The target is diphthine synthase from Thermoprotei.

Target sequence: MPWLAFVGLGLKLKHLTLEAIEVLKESDIIFLDSYTSVGEDISAETLSSFLKKQVIPVSRRNIEDENGKIIFDALDKGLNVSFAVIGDPFIATTHIALLLYAVRKGIRIKIVHGISIYSVAISCSGLMSYKFGKSATIVYPKEGITYEYFYDVIKENKRRGLHTLLLLDLDAEKGIFMGANEALKLLMEIERKRKERVILENEKVLVIARASLRNQKCIYGAISELVSKDFGPPPHAIIVPGKLHFIEEEALRRFMIK

Starting minibinder sequence: SEEIEQLVDYFEEVFDQFGGTPNFEGFLKQIARYLGNLEGEKARRIDRLVDRYFPLQLEAMKVAGGRRRFREIMREFFRQWRKIL

Predicted complex (target, then binder):
Amino acid sequence: MPWLAFVGLGLKLKHLTLEAIEVLKESDIIFLDSYTSVGEDISAETLSSFLKKQVIPVSRRNIEDENGKIIFDALDKGLNVSFAVIGDPFIATTHIALLLYAVRKGIRIKIVHGISIYSVAISCSGLMSYKFGKSATIVYPKEGITYEYFYDVIKENKRRGLHTLLLLDLDAEKGIFMGANEALKLLMEIERKRKERVILENEKVLVIARASLRNQKCIYGAISELVSKDFGPPPHAIIVPGKLHFIEEEALRRFMIK
Amino acid sequence: SEEIEQLVDYFEEVFDQFGGTPNFEGFLKQIARYLGNLEGEKARRIDRLVDRYFPLQLEAMKVAGGRRRFREIMREFFRQWRKIL
């Protein structure tokens, strides 16, 4: 009976678990999610080289629009299939839909977890993981209008004393990655318009660039100072603290702008 | 009904995570097809329904106070979806 494995790769090749390597090598065919995220050194080419196996990149169209037809066609031929995902297969992805379809079809499922941006960013911050509220993705304006829903997420989290993890817009297929300074500028524009005092320019936030990667950069500082900083290459993430305990403040001091 | 309200609640939260990205539209299609157990022509009708409503959903969330309008559009989407089932 063929199986479908959802295999988390982590954020770089060194994050591959022994279990991930075992499952990837056991599969007859490997598909790589090439559209939901980027890893430091993970591509179809580098993963293929590492495993000594062919790795076939798949697009949003393949997985979402076509309901994973390319995967199910391989399973129908009796092949064991791995669907490899940067990070974890089910954190900040839409892949639960593919899983639900596979379960409905009676396909045997394997899940191999991977290190995700959620765990790395939260852990790196030193903030209490229990105190994180809903996350949101900050996105570029469309047709000259800035979306405001992520401002509402921050507002609600702050009302409850909770921290907010902000993920930033990306389109890996087009090579588009929002920078943290751009995201902060958008938040300031929304605050100037709404005037609800949700996120103020003298307030400190944490920017994390390239979490868990060789050139990781973490800076905790006032938004007014951070908007003009160069955090280097993507990916970036932002944490907006809610109510801080003194230990959380001590943890953040590690990253303060002098 | 209550089922539609739960779906609207769910997709409002999904929108907070992915709403301005292509992933939201694709996910809405996948889940709408999945929940209706739809394939073939009916699944294509769902895709066309998403194509009709998604721009309206996106437009609603571009402005302050747009969540109420977004939810109204999502309710109407799921009412039409139910007719396809």

Every structure and outcome here comes from computational prediction, and none from measurement.

What happens when the starting binder takes p.Tyr34Gly in helix 2?

Predicted binding is far weaker, and the start remains the incumbent. Binder Tyr34 rests against target Leu100, Tyr101 and Arg104, with backbone hydrogen bonds to Tyr101 and Arg104. The glycine design cannot be placed reliably, so its contacts are unknown. Losing the ring probably removes important packing, and glycine may also loosen the helix.

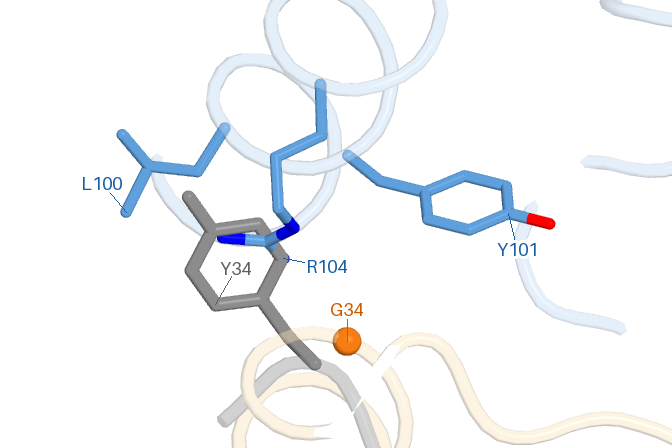
The p.Tyr34Gly site, with the old residue in gray, the new in orange, and target Leu100, Tyr101 and Arg104 in blue. Each close-up shows one of several predicted models, with close polar atoms joined by dashes; the description keeps to bonds found in a majority of the models.

How does p.Gln17Leu in helix 1 fare?

It underperforms the incumbent in silico. Glutamine only grazes target Ala92, Tyr118 and Thr137, whereas leucine settles against Tyr149. Binder Gly19 gains a backbone hydrogen bond to target Tyr147, but hydrogen bonds to target Tyr101 and Arg104 are lost elsewhere, which may outweigh the gains.

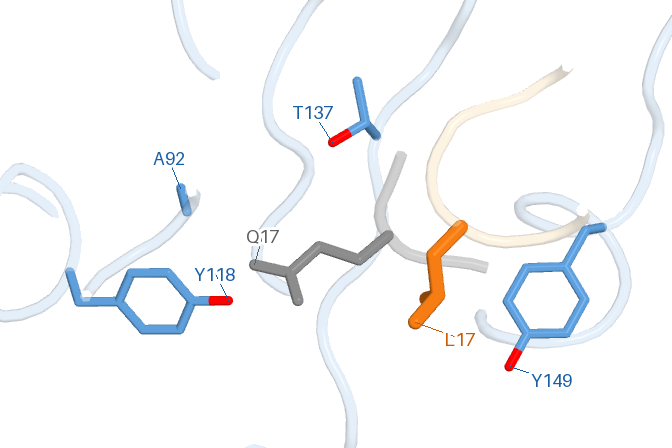
The p.Gln17Leu edit with target Ala92, Tyr118, Thr137 and Tyr149.

And p.Phe15Thr, in the same helix?

Predicted binding is about the same, so the edit is not kept. Threonine gives up most of the ring's contact with target Tyr149, while binder Gly20 gains a backbone hydrogen bond to target Lys142. Either these changes offset each other or the ring contributes little.

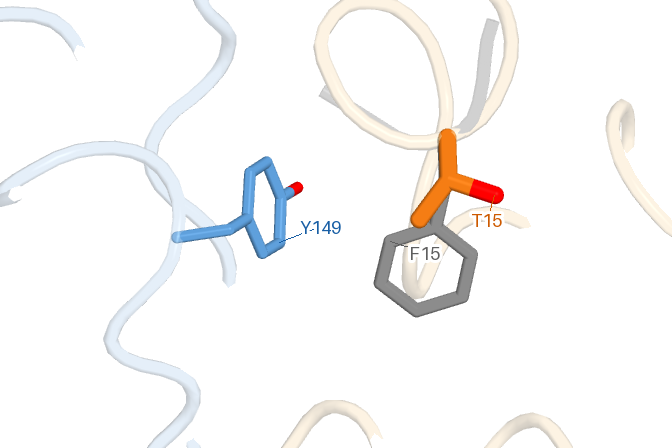
The p.Phe15Thr edit beside target Tyr149.

What does p.Tyr34Val do?

It weakens predicted binding. Valine still touches target Leu100, Tyr101 and Arg104, but this position's backbone hydrogen bonds disappear, as do binder Gln30's bond to Tyr101 and binder Asn37's contacts with Arg104. A short, branched side chain seems a poor substitute for a broad ring against this target helix.

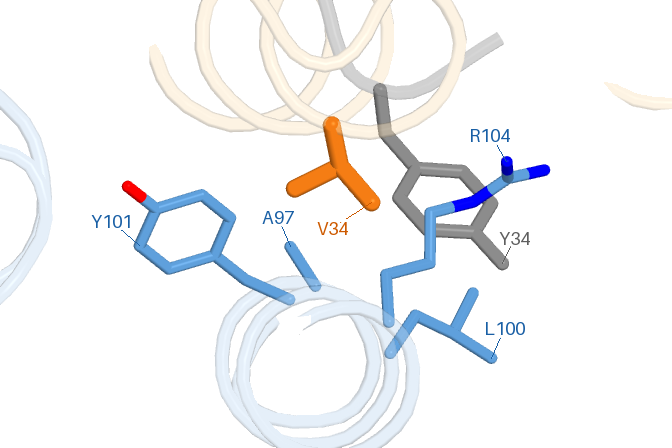
The p.Tyr34Val edit among target Ala97, Leu100, Tyr101 and Arg104.

Does p.Leu58Tyr in helix 3 make a difference?

The design runs level with the incumbent in silico and is set aside. Leucine already lies against target Tyr147. Tyrosine keeps that contact, adds a hydrogen bond to it and reaches target Lys142, yet the extra contacts bring no evident benefit.

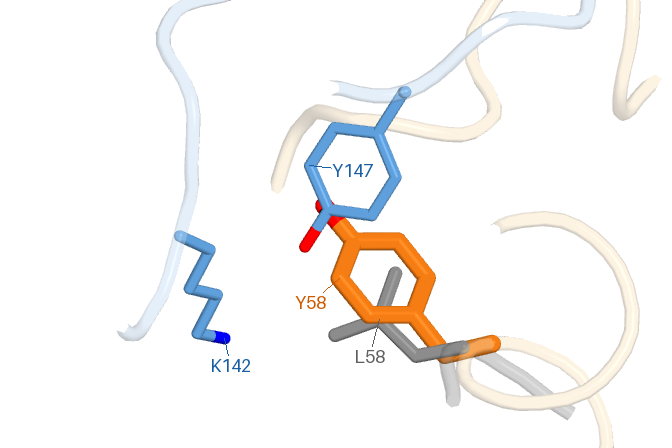
The p.Leu58Tyr edit near target Lys142 and Tyr147.

What follows from removing a charge in helix 1 with p.Asp16Asn?

Predicted binding hardly moves. Aspartate forms a salt bridge with target Lys134 and touches Val153, while neutral asparagine instead leans on target Tyr149 and hydrogen-bonds to it. The new partner may compensate for the old ones.

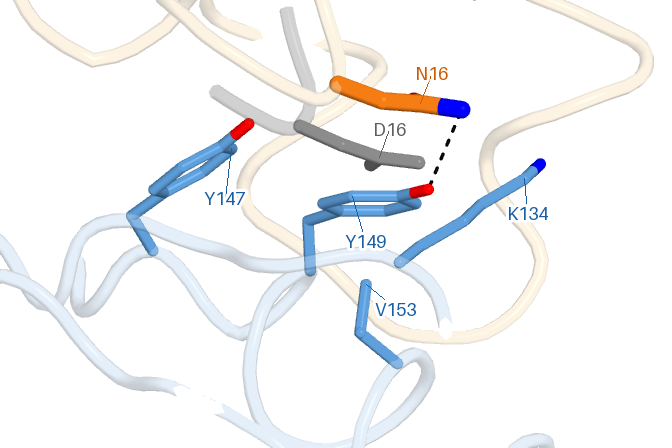
The p.Asp16Asn edit with target Lys134, Tyr147, Tyr149 and Val153.

How about p.Asp16His?

This is also a computed tie, and the start is still the incumbent. Histidine lacks the salt bridge to target Lys134, but sits against target Tyr149 and Val153, and its backbone bonds to that of target Thr137. Together with the asparagine design, this suggests the salt bridge is replaceable.

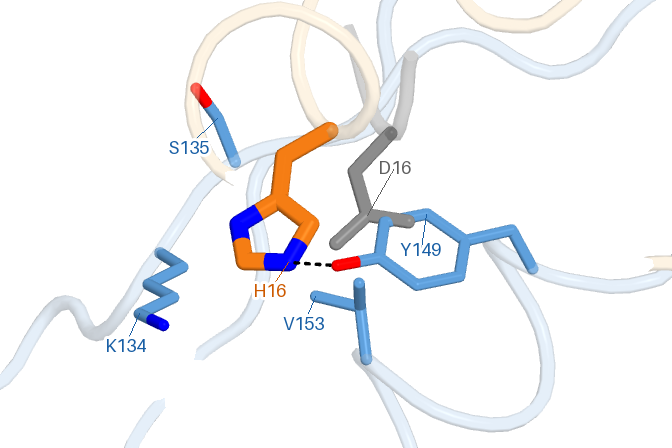
The p.Asp16His edit with target Lys134, Ser135, Tyr149 and Val153.

What is the effect of p.Lys62Ser in helix 3?

Predicted binding is stronger, and this design becomes the incumbent. Lysine pairs with target Glu143 and lies along Ile145; serine contacts target Tyr147 instead. Binder Arg33 also gains a hydrogen bond to the backbone of target Glu64. A small side chain may fit this target loop well enough to repay the lost salt bridge.

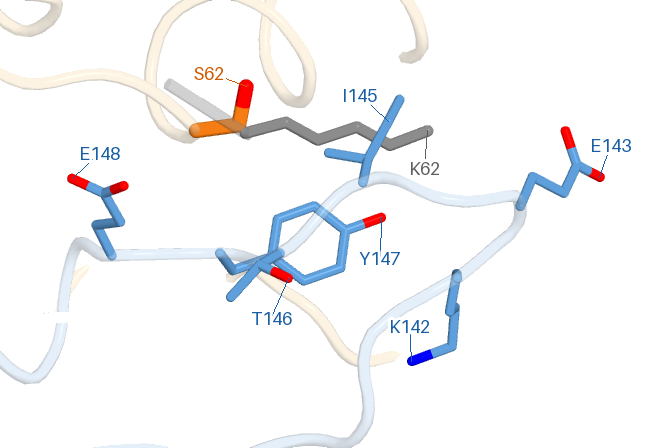
The p.Lys62Ser edit alongside target Lys142, Glu143, Ile145, Thr146, Tyr147 and Glu148.

With Ser62 carried forward, how does p.Arg33Trp in helix 2 compare?

It roughly matches the incumbent in silico, and arginine stays. Tryptophan trades the hydrogen bond to target Glu64 for packing against Asn67 and Tyr101. Gains elsewhere include a salt bridge from binder Lys29 to target Asp65, but binder Phe18 loses target Thr94, and binder Phe27 and Ile31 lose target Ala97. The changes plausibly cancel.

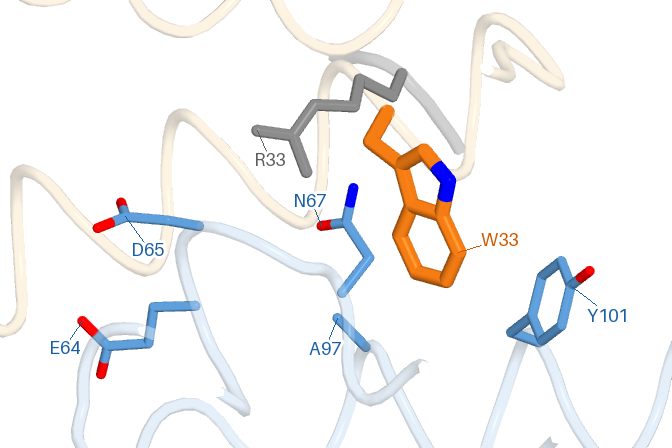
The p.Arg33Trp edit with target Glu64, Asp65, Asn67, Ala97 and Tyr101.

What comes of p.Asn23Thr, near the beginning of helix 2?

The design outperforms the incumbent in silico and replaces it. Asparagine hydrogen-bonds to target Arg60; threonine bonds to and nestles against target Glu64, retaining contact with Thr94. Binder Arg33 loses its bond to Glu64, but binder Asp16, Gln30 and Arg67 gain hydrogen bonds to target Thr137, Asn67 and Tyr149, respectively. Threonine's hydroxyl suits a carboxylate partner, and the distant gains suggest the whole binder seats better.

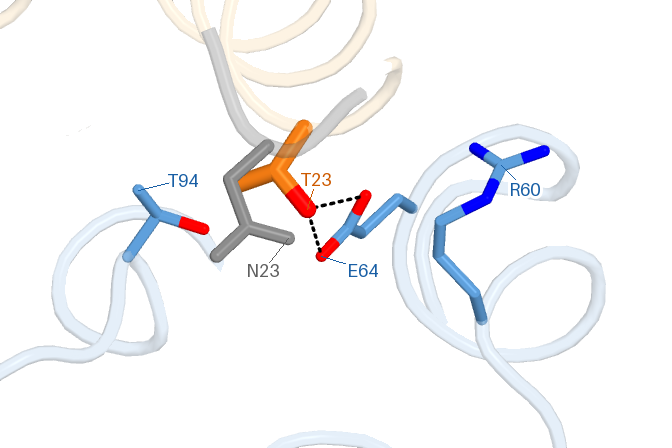
The p.Asn23Thr edit among target Arg60, Glu64 and Thr94.

How does p.Gln17Leu behave now that the binder carries Thr23 and Ser62?

Predicted binding is essentially unchanged, and glutamine is retained. In this incumbent, glutamine hydrogen-bonds to target Ser135. Leucine substitutes packing against Ser135 and Ala136 and preserves the backbone bond to target Thr137. This time no contacts are lost elsewhere, which may be why the earlier penalty is absent.

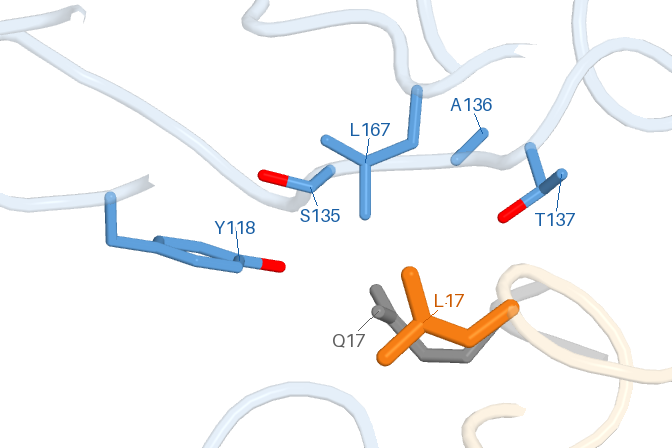
The p.Gln17Leu edit with target Tyr118, Ser135, Ala136, Thr137 and Leu167.

What if p.Arg67Glu reverses a charge in helix 4?

The design underperforms by a wide margin in silico. Arginine makes a salt bridge with target Asp152 and a hydrogen bond to the backbone of target Tyr149. Glutamate makes neither and puts a negative charge beside Asp152, probably turning attraction into repulsion.

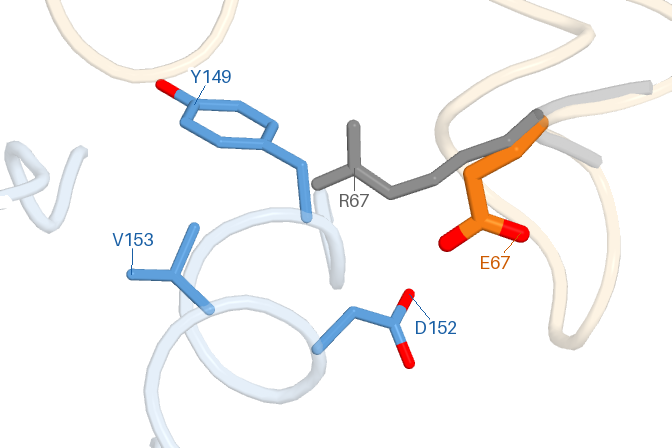
The p.Arg67Glu edit near target Tyr149, Asp152 and Val153.

Does adding a hydroxyl through p.Phe15Tyr matter?

Predicted binding holds steady, and the incumbent stands. Either ring rests on target Tyr149, and the hydroxyl finds no new partner. Since threonine is also tolerated in the starting design, this binder position appears permissive.

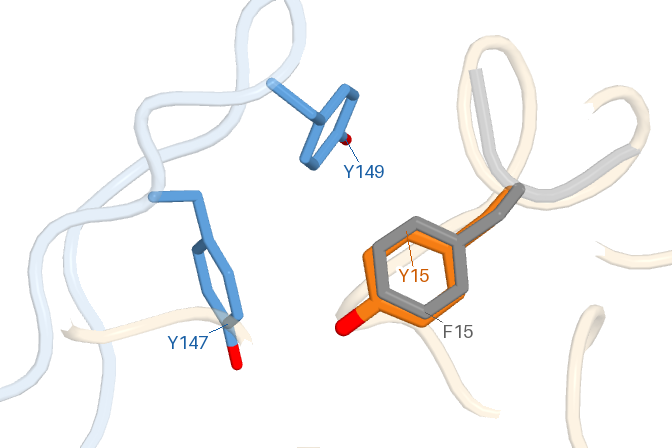
The p.Phe15Tyr edit beside target Tyr147 and Tyr149.

Where does p.Tyr34Ile leave the design?

Predicted binding is much weaker than the incumbent's. Isoleucine contacts target Ala97, Tyr101 and Arg104, but loses Leu100 and the backbone bond to Tyr101. Binder Gln30, Asn37 and Arg67 lose contacts too. As glycine and valine also fall short, the site seems to need tyrosine's reach and shape, with hydrophobicity alone insufficient.

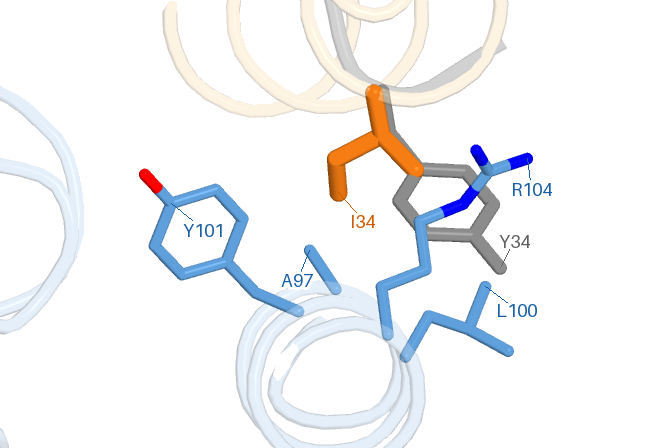
The p.Tyr34Ile edit among target Ala97, Leu100, Tyr101 and Arg104.

What does p.Pro22Tyr bring to the start of helix 2?

It underperforms in silico and is dropped. Both residues lie against target Arg60, but with tyrosine, binder Thr23 loses its hold on target Glu64, and binder Gln17 loses its bond to the backbone of target Ser135. Binder Arg33 regains its bond to Glu64, apparently too little compensation. Compact, rigid proline may help position its neighbor.

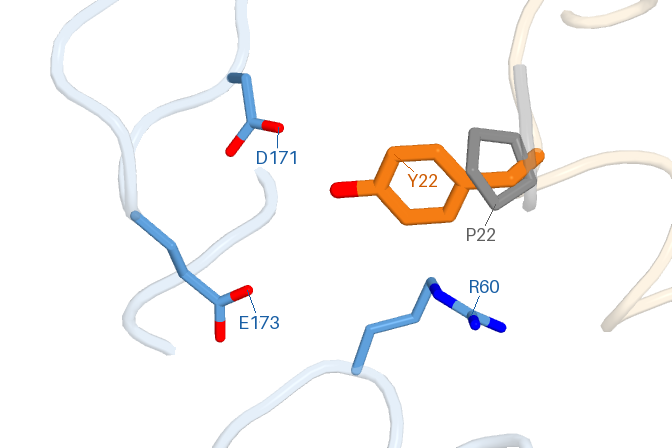
The p.Pro22Tyr edit with target Arg60, Asp171 and Glu173.

How does p.Glu13Asn in helix 1 turn out?

Predicted binding strengthens, making this the new incumbent. Glutamate's salt bridge and packing with target Lys134 give way to a hydrogen bond from asparagine, and binder Met61 gains a backbone-to-backbone bond with target Glu148. Binder Asp16 still pairs with Lys134, so another acid may be unnecessary, though the local contacts alone do not explain the gain.

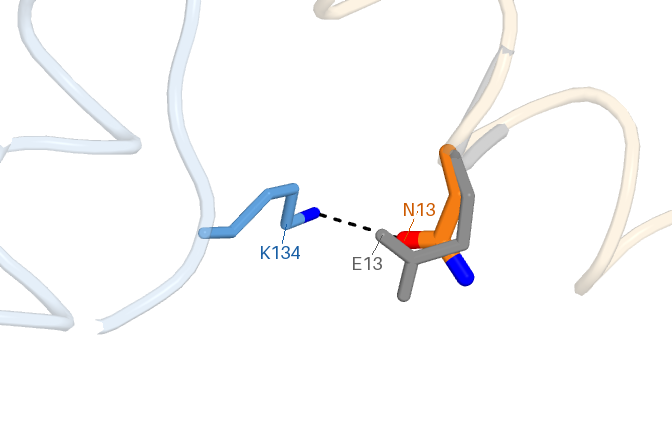
The p.Glu13Asn edit beside target Lys134.

The best design overall carries p.Glu13Asn + p.Asn23Thr + p.Lys62Ser. Its predicted binding is far stronger than the start's, and its interface is modelled with confidence.

Final sequence: SEEIEQLVDYFENVFDQFGGTPTFEGFLKQIARYLGNLEGEKARRIDRLVDRYFPLQLEAMSVAGGRRRFREIMREFFRQWRKIL

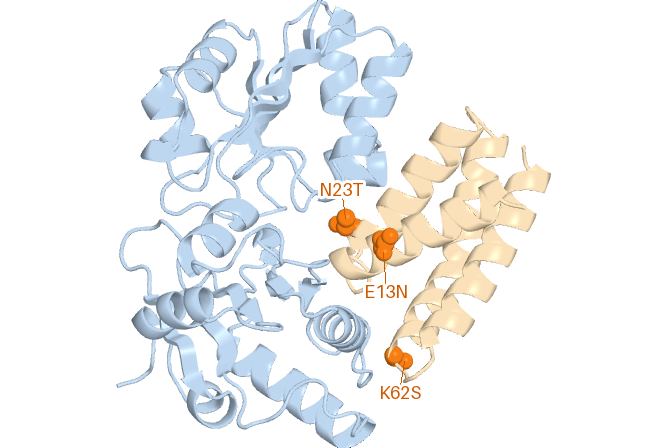
The whole final complex, with the target in pale blue, the binder in pale orange and side chains that differ from the start as orange spheres.

What, then, does this target want from a binder?

The predictions most clearly favor tyrosine at binder position 34, against target Leu100, Tyr101 and Arg104, and positively charged arginine at 67, facing target Asp152. They also favor proline at 22, threonine at 23 to engage target Glu64, neutral asparagine at 13 near target Lys134, and a small serine at 62 beside target Tyr147. Binder Phe18, Phe27 and Ile31 supply hydrophobic packing along the target stretch from Ala92 to Ala97, although no edit tests them.

Binder positions 15, 16, 33 and 58 tolerate the replacements tried, while leucine at 17 depends on the surrounding design. The predictions argue against glycine or branched aliphatic residues at 34, an acid at 67 and a bulky ring at 22. They also caution against prizing every salt bridge, since predicted binding improves when those at 13 and 62 are given up.